# Fitting a helical minibinder to enamine/imine deaminase

The binder covers two helices on the surface of enamine/imine deaminase, along with the loops beside them. This patch mixes small and hydrophobic residues with several acidic side chains and a lysine. The binder is a helical miniprotein of 73 residues.

Target sequence: MKKVINTNLAPKAIGPYSQAIMLEDLLFASGQIAIDPKKGEIVEGGIEAQTSQVMENIKNILSAAEMDFSNIIKTTIFLTDLNNFSLVNDIYGGYFTKEPPARSCVEVSRLPKGALIEIEVIAQK

Starting binder: GVSKEEFEAIKAGMVEEVKILAQKAKDGEITLGELYAEIRALFNANAKDFTKEQKKKVRKELYKVVAKMLRNN

The predicted pose of the binder on its target:
């Protein structure tokens, strides 16, 4: 039986999707862009600030499912410019204390609202 | 470049400042954009005599400190 996960501490779903769906002990989270959920806008400050905000949004979605970063088993990182990968790695990597999750990272033409980065995660309780 | 002892002392000082800045960002006193702007200013003021490798190492450390601070409640 699947469950809808939502929280006001992450960007609201503004279209035909859920913030995350939980099926038994597996969580499938929608890709996160760097929207500050309080302001509803992408944060200022470029790729570093956007990466931190994306990780914060993921943290809050995981918390709504009683999980944390250690529960993540797969991430997919979408960048509009792969030249940012080293900076993203230096920030992203700090969120994992042991074995990091499986990962894909790809360059895409555009992301919603002109975002520089989007990360989607799959987690297991 | 600077000596190993000087590098470690300067890095330790920057780490302490970054912890303060990251806490301010957690508390909502500064934005994430302001946080990273302050970290860049701190880095530029303290790392100008570092080698390319010293600069890379310290930046990675500073960003790791931020991530660890922000991931915790």
């Amino acid at each position: 039986m699947k469950k809808v996960i939502n929280t006001n501490l992450a960007p609201k779903a503004i279209g035909p999707y859920s913030q995350a769906i939980m099926l038994e002990d597996l969580l499938f989270a929608s890709g996160q862009i760097a929207i500050d959920p309080k302001k509803g806008e992408i944060v200022e400050g470029g790729i570093e600030a956007q990466t931190s905000q994306v990780m914060e949004n993921i943290k809050n979605i995981l918390s709504a499912a009683e999980m944390d970063f250690s529960n993540i088993i797969k991430t997919t990182i979408f960048l509009t410019d792969l030249n940012n990968f080293s900076l993203v790695n230096d920030i992203y990597g700090g969120y994992f204390t042991k074995e990091p999750p499986a990962r894909s990272c790809v360059e895409v033409s555009r992301l919603p609202k002109g975002a520089l980065i989007e990360i989607e995660v799959i987690a297991q309780k | 470049g600077v000596s190993k002892e000087e590098f470690e002392a300067i890095k330790a000082g920057m780490v302490e400042e970054v912890k303060i800045l990251a806490q301010k960002a957690k508390d909502g006193e500064i934005t994430l954009g302001e946080l990273y702007a302050e970290i860049r200013a701190l880095f530029n003021a303290n790392a100008k005599d570092f080698t390319k490798e010293q600069k890379k190492k310290v930046r990675k450390e500073l960003y790791k400190v931020v991530a660890k601070m922000l991931r915790n409640n």

All structures and outcomes here come from structure prediction rather than measurement, so real binding may differ.

From the binder's second helix, L32 lies against target A49, S52 and Q53. Binder Y36 touches target E48, A49 and I91 and hydrogen bonds to S52, while binder R40 forms a salt bridge with E48. The third helix runs from R59, near target L87 and D90, to R71, against target F69 and Y95.

Every substitution is in the binder. Each trial is compared with the baseline, meaning the best design so far.

## Trial 1: Y36H and R59Y

Y36H with R59Y gives a large predicted loss. The variant cannot be placed reliably on the target, so any explanation rests on the old contacts. Histidine may cover target A49 and I91 less well, and tyrosine cannot replace the salt bridge from binder R59 to target D90.

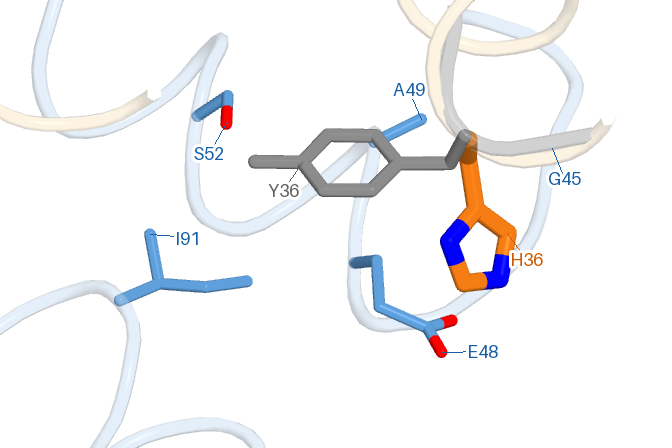
Y36H overlaid on the baseline pose, with the old side chain gray, the new one orange, and target residues including E48, A49, S52 and I91 blue. Here and below, any dashes link polar atoms that lie close in one sampled model; the text goes by what most predictions agree on, which may be fewer bonds.

## Trial 2: Y36F, R40I and A67M

With Y36F, R40I and A67M, predicted affinity falls sharply, and no dependable binding position emerges. Isoleucine removes the charge paired with target E48, while methionine may crowd target G94 and Y95. The effect of removing the Y36 hydroxyl cannot be separated from these.

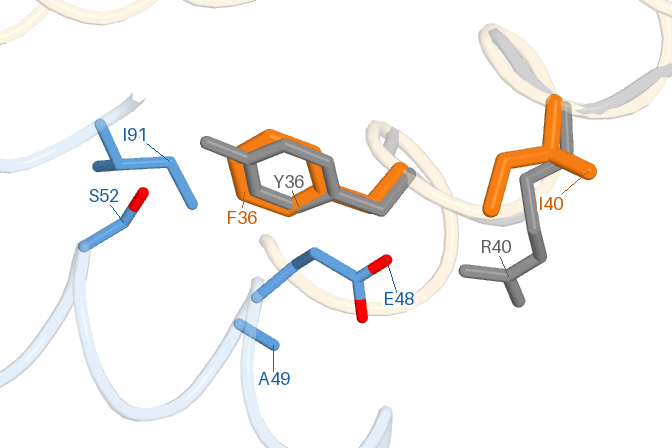
Y36F and R40I overlaid on the baseline pose, beside target E48, A49, S52 and I91.

## Trial 3: A67F, L70S and R71A

The A67F, L70S and R71A variant is expected to be a much weaker binder, and its placement is uncertain. A phenyl ring may not fit where alanine meets target G94 and Y95. Trimming binder R71 also removes a long side chain that rests on target F69 and Y95.

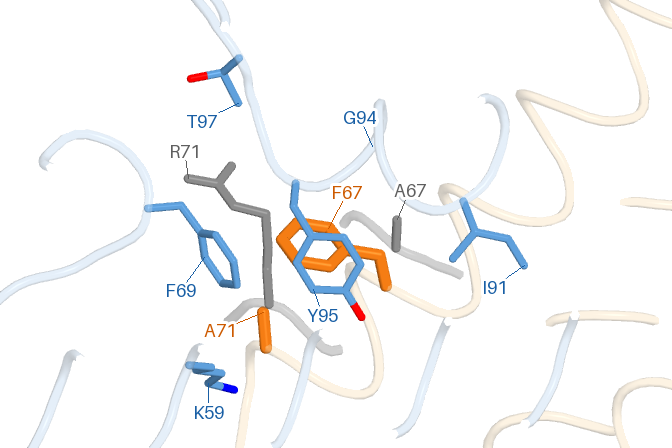
A67F and R71A near target F69, I91, G94 and Y95.

## Trial 4: K68R, L70K and R71Y

Together, K68R, L70K and R71Y are predicted to be very harmful. New hydrogen bonds do form, from binder R68 to the backbone of target G94 and from binder Y71 to target N60. However, position 71 leaves target F69 and Y95 for K59, and binder positions 70 and 73 lose their hydrogen bonds to that lysine. The new bonds apparently fail to pay for this rearrangement.

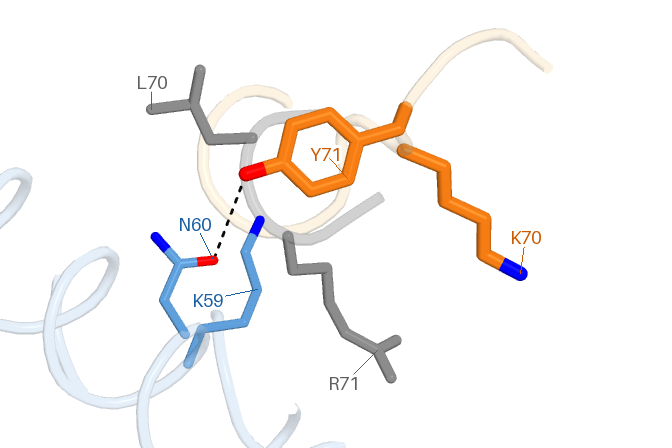
R71Y and L70K beside target K59 and N60, with the old binder overlaid on the new pose.

## Trial 5: L32I, Y36N and R71F

Predicted affinity falls steeply with L32I, Y36N and R71F. The complex is too uncertain to read new contacts from. One plausible cause is that asparagine, short and polar, cannot span target E48, A49 and I91 as an aromatic ring does.

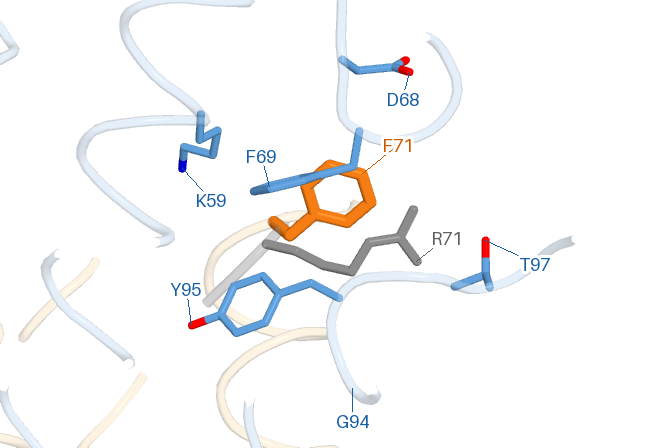
R71F near target K59, F69, G94 and Y95.

## Trial 6: L32Q, Y36F and R71K

A design carrying L32Q, Y36F and R71K is predicted to bind far more weakly, with no well-defined docking arrangement. Glutamine puts a polar amide where leucine covers target A49, S52 and Q53. That may weaken the packing, though the other substitutions could contribute.

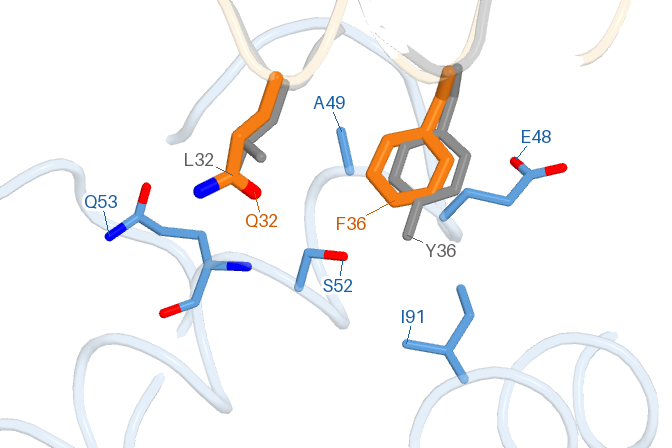
Y36F and L32Q overlaid on the baseline pose, with target E48, A49, S52, Q53 and I91.

## Trial 7: L32K, Y63F and R71K

L32K, Y63F and R71K bring a large predicted loss. Binder K32 adds a hydrogen bond to target Q53 and a salt bridge to E56, and binder K71 keeps the arginine's contacts. However, binder F63 loses both the hydrogen bond and the packing that tyrosine makes with target E48, and binder Y36 loses its bond to target S52. The Y63 hydroxyl may therefore matter, although it is not tested alone.

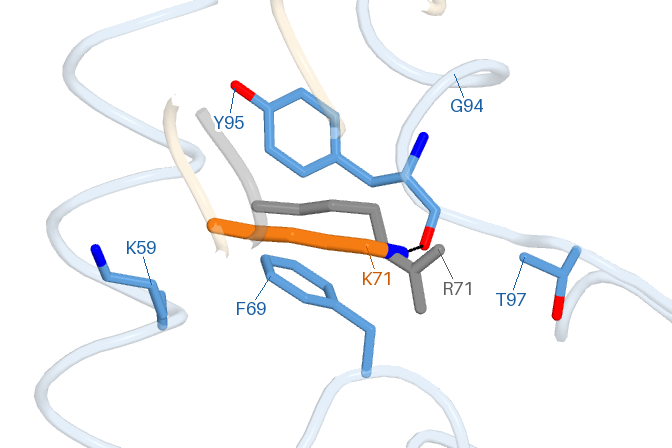
R71K beside target K59, F69, G94 and Y95.

## Trial 8: L32K, Y36R and N72D

Combining L32K, Y36R and N72D is expected to make a much weaker binder. No trustworthy bound structure results. Although target E48 and E56 are acidic, positive side chains at binder positions 32 and 36 may be poor covers for the nonpolar surface of target A49 and I91.

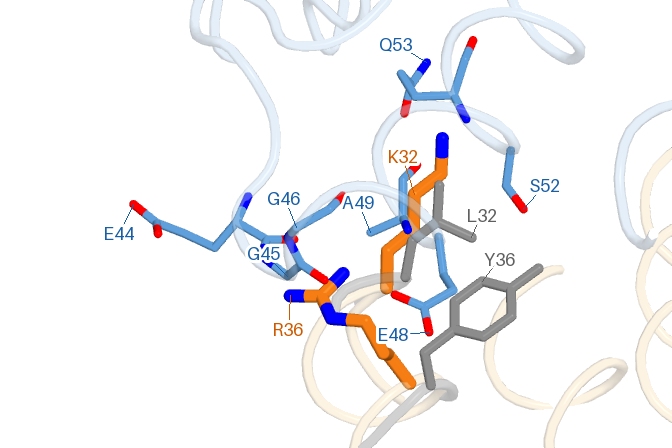
Y36R and L32K overlaid on the baseline pose, near target E44, E48, A49, S52 and Q53.

## Trial 9: K60R, V65T and R71A

The combination of K60R, V65T and R71A is predicted to be harmless, but offers no clear gain and is not kept. Binder R60 adds a salt bridge to target D90. Binder A71 still touches target Y95 but gives up F69 and the hydrogen bond to the Y95 backbone, and binder position 65 makes no consistent contact. A gain and a loss may cancel, or both may be small.

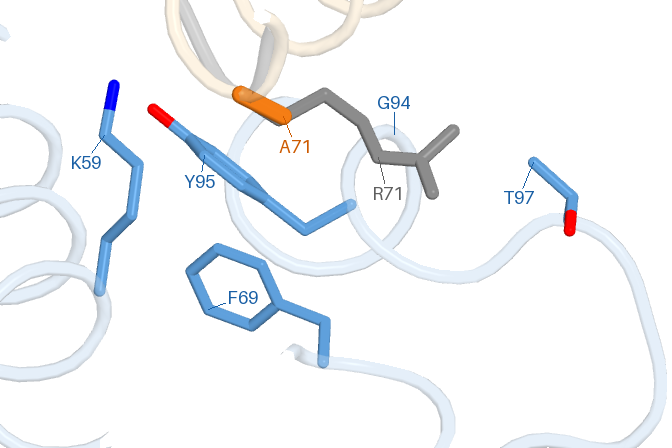
R71A near target F69, G94 and Y95.

## Trial 10: L32H, G33D and L70Y

L32H, G33D and L70Y are predicted to be strongly harmful as a set, and leave the binder's position unresolved. Binder G33 lies just off target E44, G45 and A49, so aspartate there could cause both crowding and charge repulsion. Histidine may also be too polar to replace binder L32.

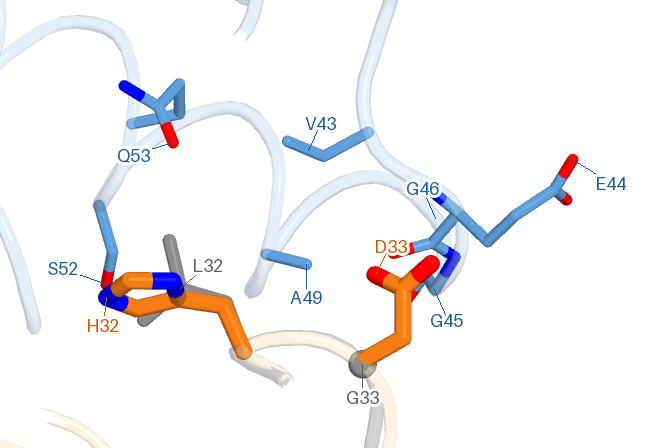
L32H and G33D overlaid on the baseline pose, beside target E44, G45, A49, S52 and Q53.

## Trial 11: Y36M and R59Q

With Y36M and R59Q, the design is predicted to bind much more weakly. Methionine keeps contact with target E48 and A49 but loses I91 and the hydrogen bond to S52. Glutamine only grazes target L87 and D90, with no salt bridge. Binder L32 also loses target A49, and binder Y63 gains target L87 while losing its hydrogen bond to E48, suggesting that the disturbance spreads.

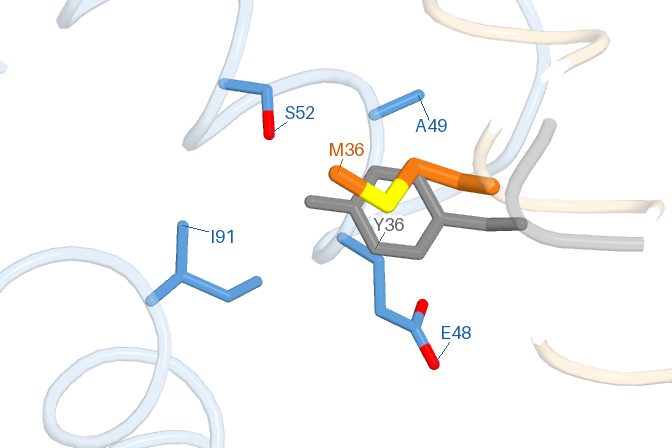
Y36M with target E48, A49, S52 and I91.

## Trial 12: Y36F and K60R

Y36F with K60R gives a predicted gain, and both enter the baseline. Phenylalanine retains the ring's contacts with target E48, A49 and I91, and rests against S52 instead of hydrogen bonding to it. Binder R60 again adds a salt bridge to target D90.

Neither substitution can take sole credit, but the Y36 hydroxyl appears dispensable. This suggests that the losses in trials 2 and 6 owe more to the substitutions accompanying Y36F.

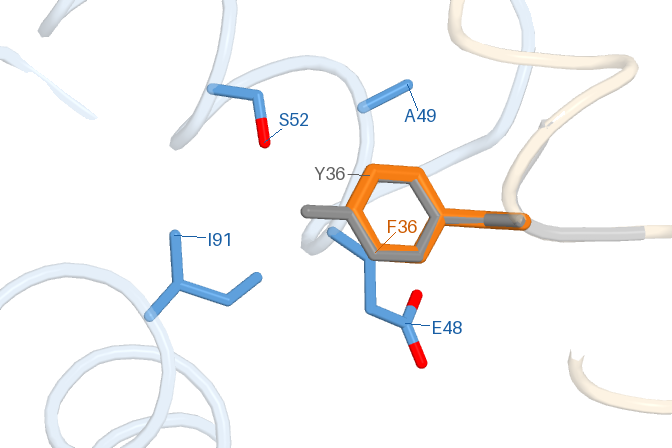
Y36F with target E48, A49, S52 and I91.

## Trial 13: R59V, A67L and K68L

Against the new baseline, R59V, A67L and K68L make predicted affinity fall sharply. There is no reliable complex to inspect. Valine is probably too short to reach target L87 as arginine does, and leucine at binder position 67 again adds bulk opposite target G94 and Y95.

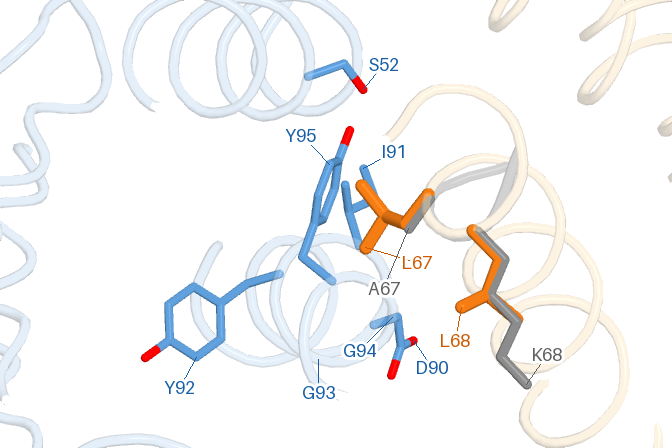
A67L and K68L overlaid on the baseline pose, near target I91, G93, G94 and Y95.

## Trial 14: K64T and R71K

The K64T and R71K variant is expected to be a weaker binder. Threonine, like the lysine it replaces, only brushes target D90 and G94. Binder K71 stays against target F69 and Y95, and even makes a hydrogen bond to the Y95 backbone that R71 lacks in the current baseline. These contacts do not explain the loss.

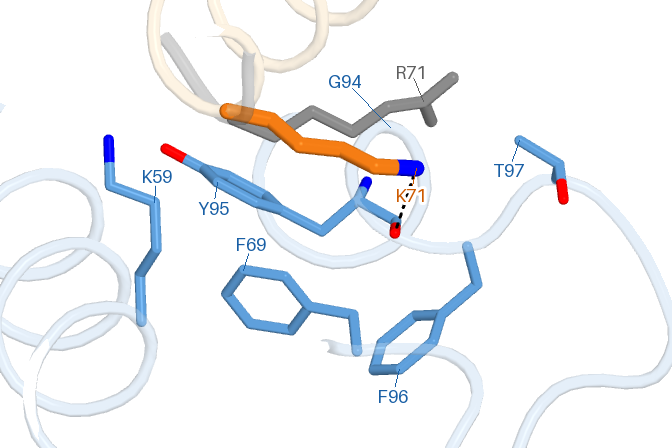
R71K beside target F69, G94, Y95 and F96.

## Trial 15: R59E, K68M and R71F

A large predicted loss follows R59E, K68M and R71F, and the binding geometry is uncertain. All three remove positive charge from the binder's third helix. Glutamate at position 59 may be especially unsuitable, since it replaces the arginine lying on target L87 and puts a negative charge near D90.

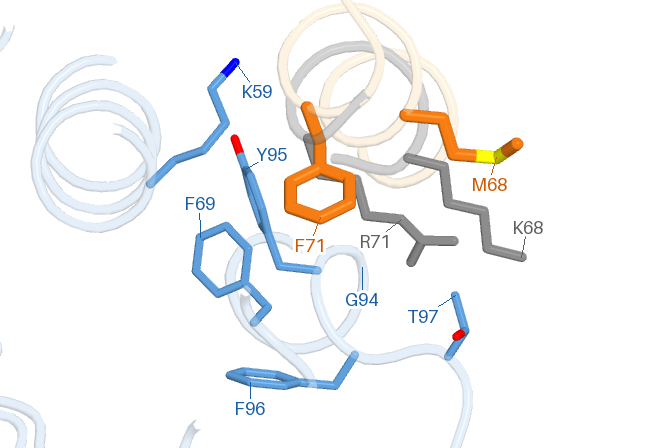
R71F and K68M near target F69, G94, Y95 and F96.

## Trial 16: L32F, V65T and A67G

Predicted affinity rises with L32F, V65T and A67G, and all three are carried forward. Binder F32 keeps target A49, S52 and Q53 and extends to E56, although binder F36 loses its contact with S52. Binder T65 has no consistent target partner.

Glycine at 67 makes less contact than alanine, but its neighbors make more. Binder K64 now touches target G94, and backbone-to-backbone hydrogen bonds join binder K64 to target D90 and binder K68 to target G94. Removing the methyl group may let the helices approach more closely, which would fit the losses in variants with methionine, phenylalanine or leucine here. The individual contributions remain unresolved.

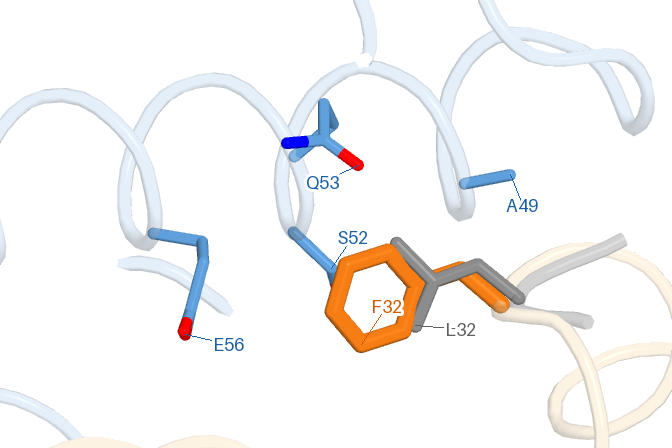
L32F with target A49, S52, Q53 and E56.

## Trial 17: G33A, F43M and K64R

With G33A, F43M and K64R, the design is predicted to bind more tightly and becomes the baseline. Binder R64 keeps the backbone bond to target D90 and the packing against G93 and G94, and adds a hydrogen bond to the G93 backbone. Arginine's guanidinium group is well suited to donating such bonds.

Binder A33 only skims target E44, G45 and A49, as glycine does, and neither residue at binder position 43 makes a lasting contact. K64R offers the most visible explanation, but the others might help through helix stability or internal packing.

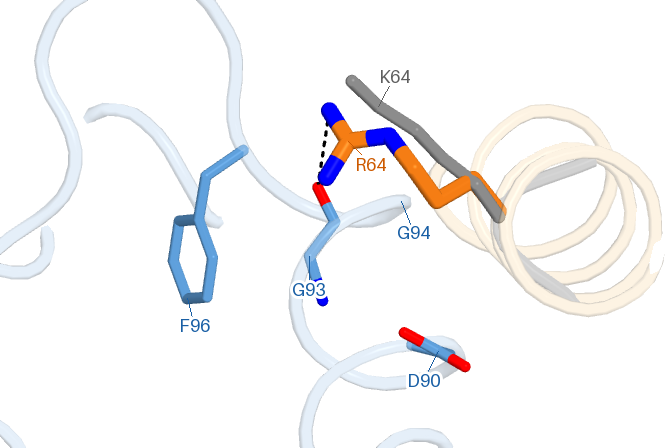
K64R with target D90, G93, G94 and F96.

## The resulting design

The best design is that of trial 17, which is expected to be a much stronger binder than the start. It carries L32F, G33A, Y36F, F43M, K60R, K64R, V65T and A67G.

Final binder: GVSKEEFEAIKAGMVEEVKILAQKAKDGEITFAELFAEIRALMNANAKDFTKEQKKKVRRELYRTVGKMLRNN

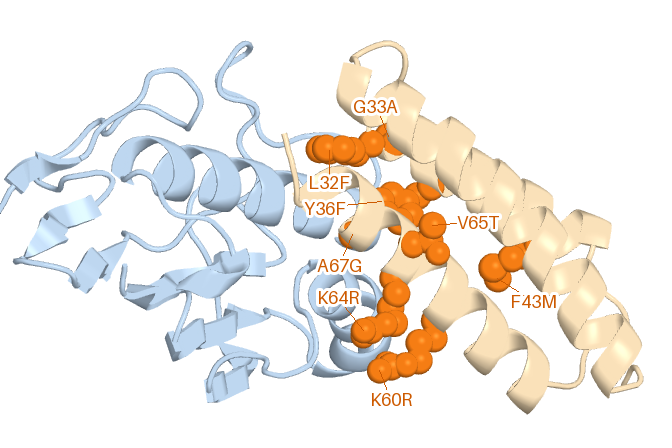
The final complex, with the target pale blue, the binder pale orange, and side chains that differ from the start as orange spheres.

## What this target wants from a binder

The predictions favor phenylalanine at binder positions 32 and 36, covering target A49 and its surroundings out to E56 on one side and I91 on the other. They also favor partners for the target's acids: binder R40 and the hydroxyl of binder Y63 for E48, and binder R59 and R60 for D90.

Opposite target G93 to Y95, the favored arrangement is a close backbone approach, with glycine at binder position 67 flanked by arginine at 64 and lysine at 68. Binder L70 and R71 complete the interface against target K59, F69 and Y95, although alanine at 71 is tolerated in one combination.

The predictions argue against strongly polar or charged residues at binder position 32, replacing the six-membered ring at 36, bulk at 67, an acid at 33, and losing the arginine at 40 or 59. Because every trial changes several residues at once, these preferences are inferred from combinations, and are best supported where the same pattern recurs.